User: The target is a DUF4375 domain-containing protein from Paenibacillus.

Target sequence: MLITWHHHDSALLDLNDNQLVQACFQPLIEAFKELRVANGDEAAFYEELTSGQQALFMFRVYFDHAIVSREELYWWSAYFYAQPRKWTALKQGIEYFDAKDTLRILTNIESLLTTKAYPRHLDSFTMTMKDLEQDSSLMTAFDDFYAEFQQSVASAIRHAAQHIRSNQNEFVQATSN

Starting minibinder: MLNLIIVVYLYFEEGYSVEELTKLFAMMQGYDYEEVKAYIDEALEGTEGYSDEEVFELLVEAMEELIEIFK

Here is the predicted structure of the unmutated complex.
């Protein structure tokens, strides 16, 4: 199913990278909100999206949380990592957009979490936002990860916008006159 | 302090319920879920018919109070 932004075609040509990514994301997050309010099936929702919409959805729902602070990058990464299908879908979405810097950062975070034997299921998930202040090596690692993550933002958005422009059928349904 | 940006985003943008936000808040802060739930449930008693905005304001206030209580 294509959950899409329904606007006249000329509006797409005037959007910058940030505006285009947001315009394609907004219908997805609005539909997701309606689904959650109705206690709907999140997995079924995701499976009905196009490949491009899946990538955009995973990118934005992770990124919008992870960018907030070093602690949020840590906690949301650990939380997604504890959900193997969600973590895999995130990496696939970043790969779809060819956001190589972001993928490298996620891969390095994954390596750290794997080395430290972090939970791969929510039943044993005990991570909190206070973990960094209680482990100086973890804090130092996430200082570096967060600085790199912040620096990767503009490039990730540019790659996403480039893919949307090149694959519009995956993201938008033009309204014919 | 609680990061209000993320709470606003979860509630208004992603459609998280009060119950779901209560669970996430407890997990993120490392608090006991049943204690947090009991406090928030009491703080939101009698709010049937309140707007989403009014419920959200009470929820954030309760979460800020919990941070002080568990300090």
């Amino acid at each position: 199913m294509l959950i899409t932004w329904h606007h006249h075609d000329s509006a797409l040509l005037d959007l910058n990278d940030n505006q285009l990514v947001q315009a394609c994301f907004q219908p997805l997050i609005e539909a997701f909100k309606e689904l959650r309010v109705a206690n709907g099936d999140e997995a079924a929702f995701y499976e009905e999206l196009t490949s491009g919409q899946q990538a955009l959805f995973m990118f934005r729902v992770y990124f919008d949380h992870a960018i907030v602070s070093r602690e949020e990058l840590y906690w949301w990464s650990a939380y997604f990592y504890a959900q193997p299908r969600k973590w895999t879908a995130l990496k696939q979405g970043i790969e779809y957009f060819d956001a190589k810097d972001t993928l490298r950062i996620l891969t390095n975070i994954e390596s750290l979490l794997t080395t430290k034997a972090y939970p791969r299921h929510l039943d044993s998930f005990t991570m909190t936002m206070k973990d960094l202040e209680q482990d100086s090596s973890l804090m130092t690692a996430f200082d570096d990860f967060y600085a790199e993550f912040q620096q990767s933002v503009a490039s990730a958005i540019r790659h996403a916008a480039q893919h949307i422009r090149s694959n519009q059928n995956e993201f938008v349904q033009a309204t014919s006159n | 302090m609680l990061n209000l940006i993320i709470v606003v985003y979860l509630y208004f943008e992603e459609g998280y319920s009060v119950e779901e936000l209560t669970k996430l808040f407890a997990m993120m802060q490392g608090y006991d879920y049943e204690e947090v739930k009991a406090y928030i449930d009491e703080a939101l008693e009698g709010t049937e018919g309140y707007s989403d905005e009014e419920v959200f304001e009470l929820l954030v206030e309760a979460m800020e109070e919990l941070i002080e209580i568990f300090k």

Expert: The structures and binding outcomes here are all computed predictions, not measurements.

User: How is the thermodynamic favourability of binding affected by the binder mutations F12Q+E14R+Q29D?

Expert: It is predicted to go down sharply. In the starting design, our baseline, F12 and E14 in helix 1 and Q29 in helix 2 make backbone hydrogen bonds with target K33, R36 and K130 respectively, and E14 also bonds to target H65. The variant cannot be placed reliably, so its contacts offer no explanation, though reversing a charge near target R36 may hurt.

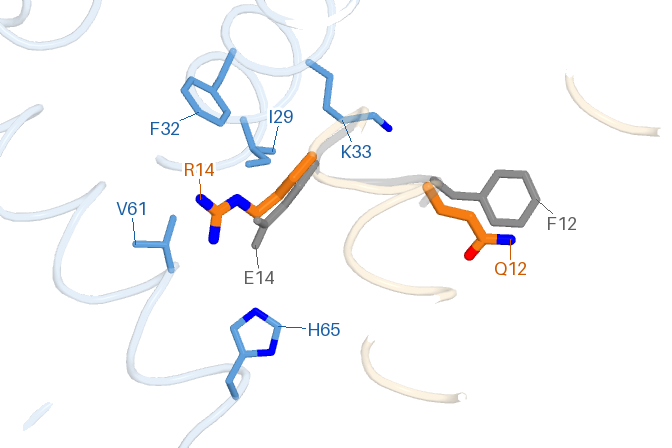
E14R and F12Q near target I29, F32, K33, V61 and H65, with old side chains gray, new ones orange and target residues blue. Only one of the repeated predictions is pictured each time, with dashes for its possible hydrogen bonds; the text goes by what most predictions agree on, which may be fewer bonds.

User: How would you characterise the impact of E14M+E20V+L24I on the bound state?

Expert: The modelled bound state is destabilised. M14 packs against target I29, F32 and V61 but gives up the hydrogen bond to H65. In helix 2, V20 loses the salt bridge to target R36, while I24 reaches target W76. The added hydrophobic contact apparently cannot replace the polar interactions.

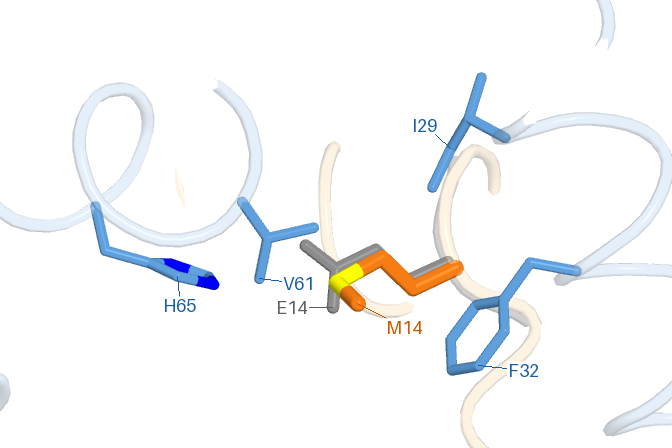
E14M beside target I29, F32, V61 and H65.

User: If you tried E14N alone, what outcome for binding would you anticipate?

Expert: A predicted decline. Binder E14's hydrogen bonds with target R36 and H65 disappear, and N14 only brushes target I29. This isolates position 14 and suggests that glutamate's reach, its charge or both matter.

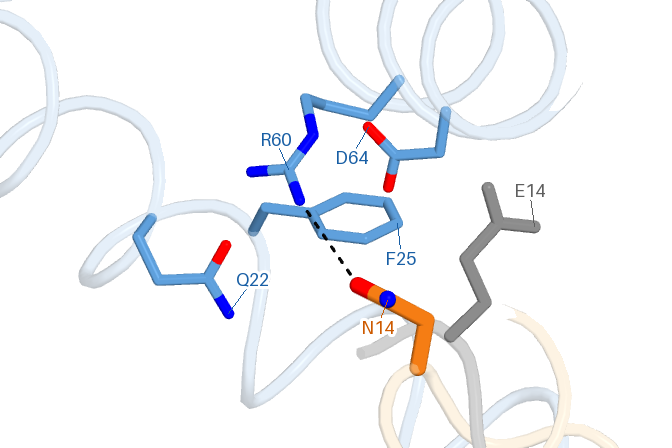
E14N, with the old binder overlaid on the new pose, and target Q22, F25, R60 and D64.

User: Label the L24P variant as gain, loss or neutral for binding.

Expert: A large predicted loss. Binder L24 only grazes target W75 and Y79, yet proline leaves no dependable pose. Proline lacks the backbone NH that a helix needs, so it probably disrupts helix 2.

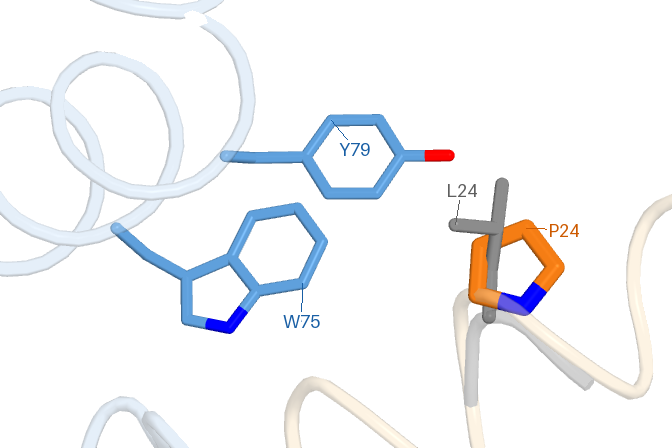
L24P beside target W75 and Y79.

User: Indicate whether L24M raises, lowers or preserves binding.

Expert: It preserves predicted binding, and the starting design remains the baseline. The flexible M24 settles against target W75, W76 and Y79, and binder I6 gains contact with target V68. These extra contacts bring no clear benefit.

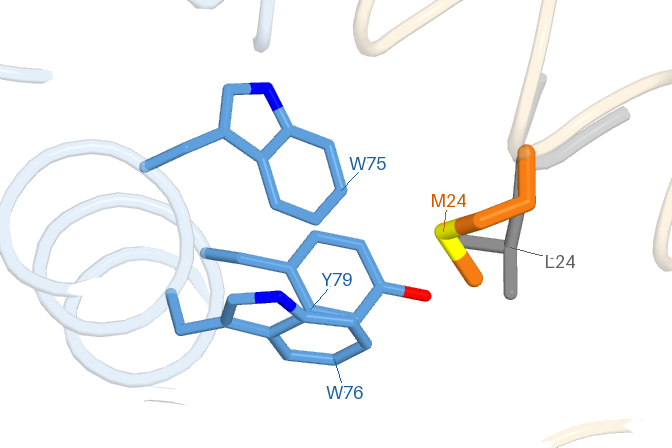
L24M with target W75, W76 and Y79.

User: What does Y9M do to the thermodynamic favourability of binding?

Expert: It goes up in the prediction, so Y9M joins the baseline. Y9, in helix 1, lies against target D64 and H65 and hydrogen bonds to D64. M9 keeps the packing without that bond, and binder I6 picks up target V68. A slimmer, flexible side chain may let the helix seat better, although the same I6 contact appears with L24M without a gain.

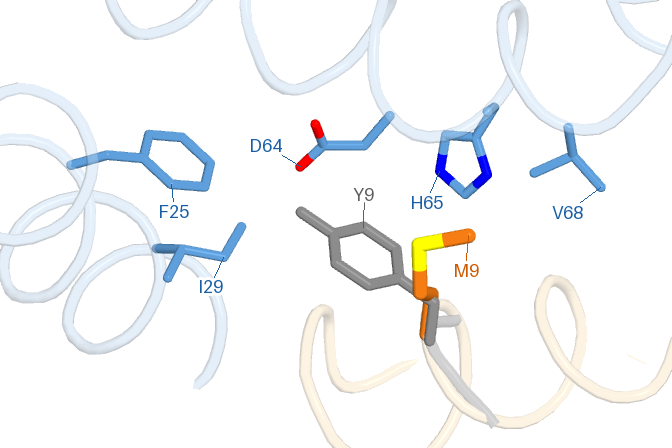
Y9M among target F25, I29, D64, H65 and V68.

User: What is the impact of I5F+E20D+M28R on the bound state?

Expert: It is predicted to be strongly destabilised. R28, in helix 2, adds a salt bridge to target E72 and keeps methionine's contacts with target W75 and M129. However, the shorter D20 loses the bridge to target R36, F5 loses isoleucine's light touch on target V68, and binder I6 comes away from target H65, V68 and E72. These losses may outweigh the new bridge, but no single mutation can be blamed.

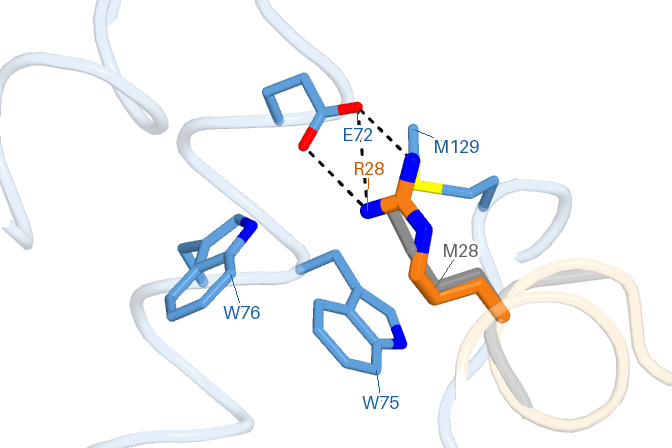
M28R beside target E72, W75, W76 and M129.

User: What would you anticipate from M9I+F12D+Q29W?

Expert: A decline in computed binding. I9 still rests on target D64 and H65, D12 adds a salt bridge to target K33, and W29 meets target M129. But binder I6 loses target H65 and V68, and binder E13 ends up near target D64, where the two negative charges may repel.

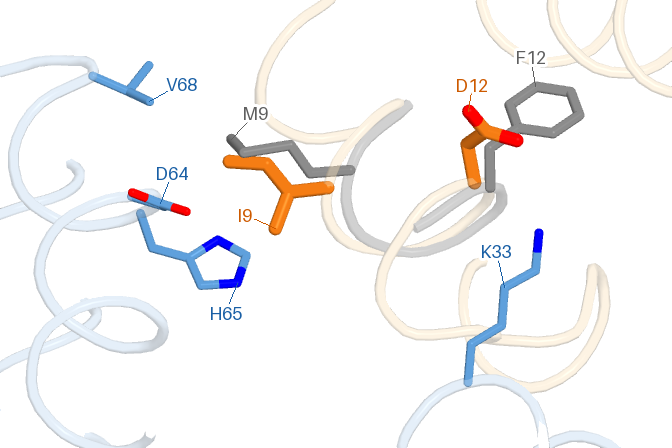
M9I and F12D with target K33, D64, H65 and V68.

User: Is N3S+I6Q+E14Q a gain, a loss or neutral?

Expert: A predicted loss. Binder I6 packs against target H65, V68 and E72, while N3, in the preceding loop, skims the last two. Neither replacement holds a lasting contact. Q14 keeps the hydrogen bond to target H65 but not the backbone bond with R36, and binder M9 and F12 lose their contacts as Y11 gains others. That pattern suggests helix 1 shifts.

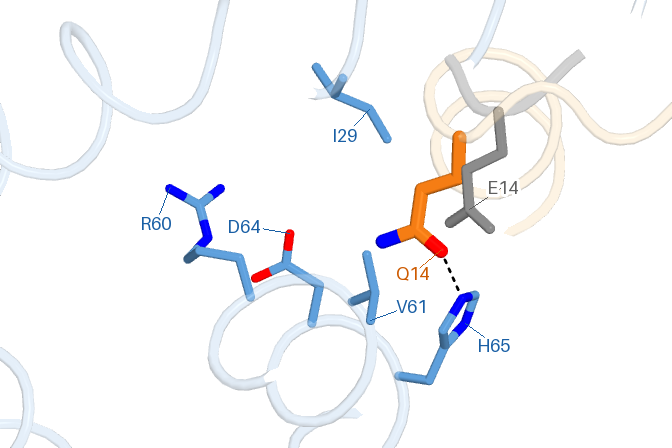
E14Q with target I29, R60, V61, D64 and H65.

User: Does L10N+E13F+Y31D raise, lower or preserve binding?

Expert: It lowers predicted binding greatly. In helix 1, L10's packing against target H65 fades to a light touch with the polar N10, and F13 stays as peripheral as E13. Loop residue D31 gains a salt bridge to target K130, but binder I6 loses its packing. Weakening the hydrophobic face of helix 1 is a plausible cause.

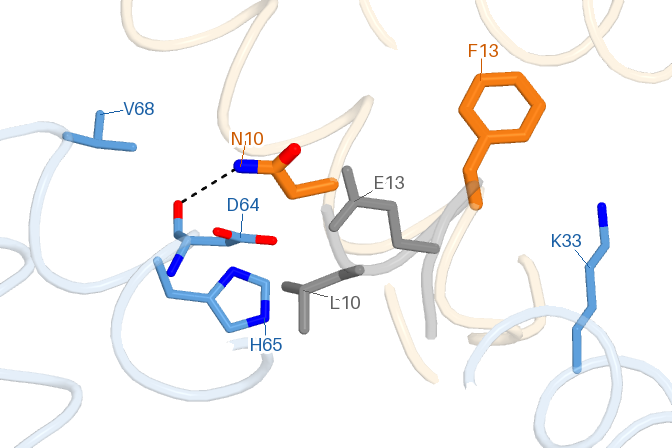
L10N and E13F, with the old binder overlaid on the new pose, and target K33, D64, H65 and V68.

User: How does the favourability of binding respond to E13K+E14D+Y16F?

Expert: It is computed to fall steeply. K13 gains packing against target I29, and loop residue F16 lies on target R36 as tyrosine does. D14 keeps glutamate's charge but loses the hydrogen bonds with target R36 and H65, and binder I6 and M9 lose some packing. Charge alone seems insufficient at position 14, though this step does not isolate it.

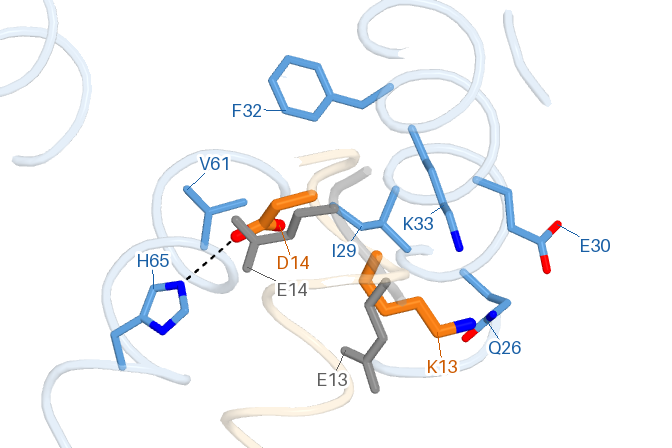
E14D and E13K with target Q26, I29, E30, F32, K33, V61 and H65.

User: How would you characterise the bound state with M27Y?

Expert: It is greatly destabilised in the model. M27, in helix 2, nestles against target W75, Y79 and F125, whereas Y27 makes only glancing contact with target W75, L122, M127 and T128. Methionine can bend to fit an aromatic cluster, and tyrosine's rigid ring probably cannot fit this one.

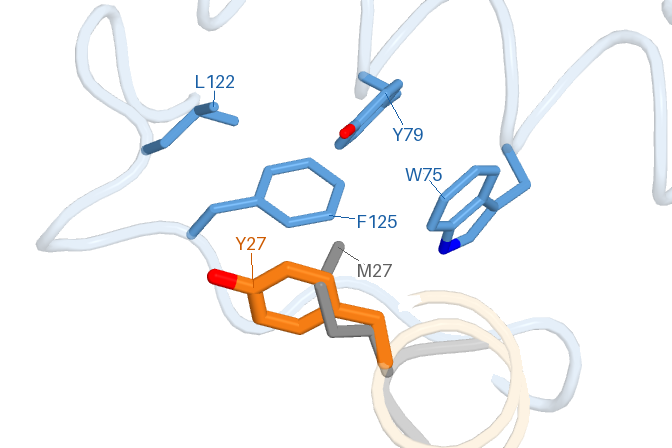
M27Y among target W75, Y79, L122 and F125.

User: If you tried V8Y+E13K+M28R, what would you expect?

Expert: An improvement in predicted binding, and all three mutations enter the baseline. R28 forms a salt bridge with target E72 while retaining the packing on target W75 and M129 and the backbone-to-backbone bond with M129. Binder N3 also gains a hydrogen bond to target E72, although binder L24 loses packing. Y8 has no persistent target contact, and K13 remains marginal. R28 is thus the likeliest contributor, but it is not isolated, and it also appears in the much poorer I5F+E20D+M28R.

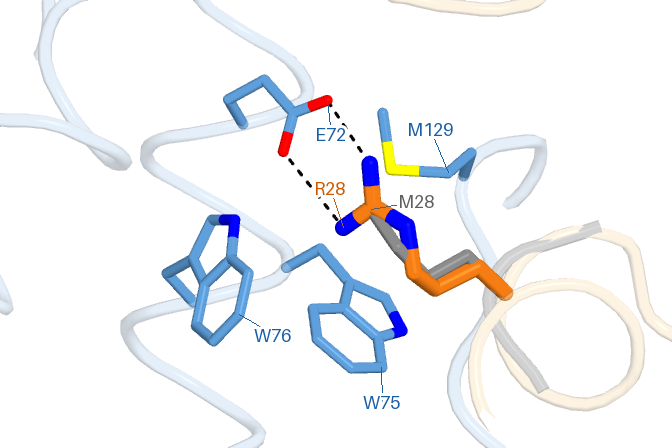
M28R with target E72, W75, W76 and M129.

User: Label F12M+E20Q+L24D as gain, loss or neutral.

Expert: A large loss in modelled binding. M12 keeps the backbone bond with target K33, but neutral Q20 gives up the salt bridge to target R36. D24 puts a charge beside target W75, likely a poor match for an aromatic surface. Binder M27 also loses target Y79, and binder N3 its bond to target E72.

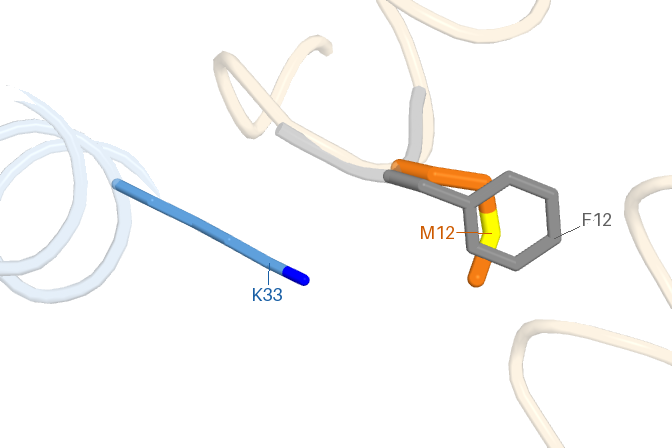
F12M beside target K33.

User: Indicate whether N3R+I5W+R28M raises, lowers or preserves binding.

Expert: It is predicted to lower it substantially. Target E72 loses both the hydrogen bond from binder N3 and the salt bridge from binder R28, though M28 still holds target W75 and M129. W5 packs against target V68 while binder I6 loses that contact. This supports a role for the polar contacts with target E72, but tryptophan's bulk may also contribute.

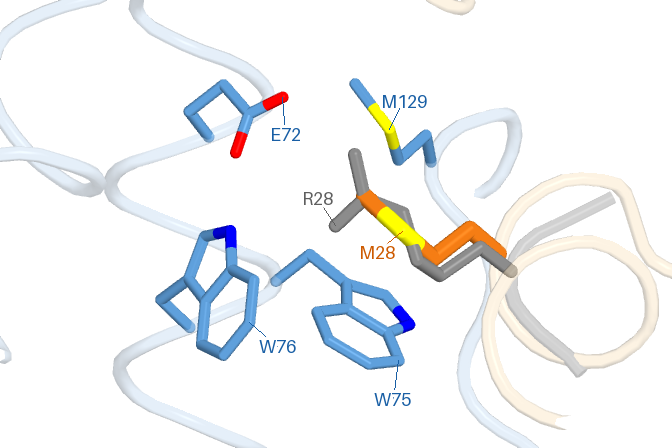
R28M with target E72, W75, W76 and M129.

User: How is the thermodynamic favourability of binding affected by G15Q?

Expert: It is expected to go down. G15, in the loop after helix 1, lightly touches target K33, R36 and V37, and Q15 packs more fully against K33 and V37. The contacts therefore don't explain the decline. The loop may need a backbone shape that glycine adopts more easily.

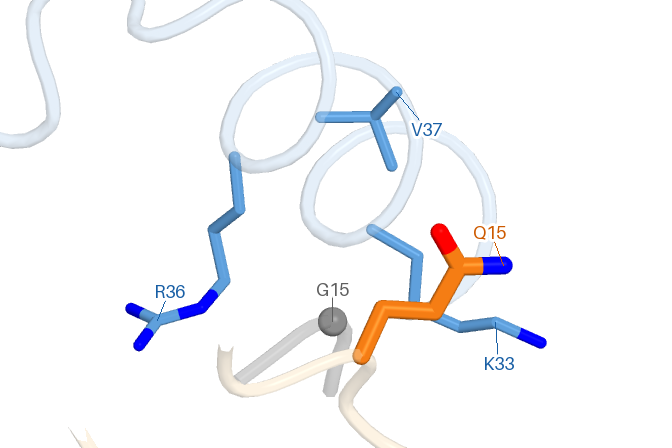
G15Q beside target K33, R36 and V37.

User: Which design is best overall?

Expert: The baseline carrying V8Y+Y9M+E13K+M28R. It is predicted to bind far better than the start, and its interface is modelled with confidence.

Final sequence: MLNLIIVYMLYFKEGYSVEELTKLFAMRQGYDYEEVKAYIDEALEGTEGYSDEEVFELLVEAMEELIEIFK

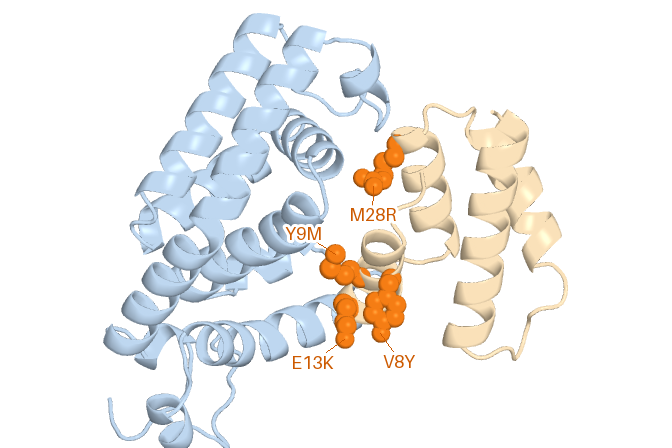
The whole final complex, with the target pale blue, the binder pale orange and side chains that differ from the start as orange spheres.

User: What does this target want from a binder?

Expert: Along helix 1, the predictions favour nonpolar side chains at binder I6, M9 and L10, covering target D64, H65 and V68, with methionine preferred to tyrosine at 9. They favour glutamate at 14, bonding with target H65 and R36, since every variant replacing it fares worse. The following binder loop does better with glycine than glutamine at 15, and its Y16 rests on target R36.

On helix 2, they favour E20 reaching target R36 and a flexible M27 against target W75, Y79 and F125. Binder R28 and N3 pair with target E72, and R28's backbone bonds to target M129. The evidence for binder positions 3, 6, 10, 20 and 28 comes from combined mutations, so it is less direct.

The predictions argue against proline at 24, tyrosine at 27, shortening or neutralising either glutamate, and probably polar residues at 6 and 10. A new salt bridge or extra packing tends not to help when the contacts of binder I6, E14 or E20 are lost in exchange.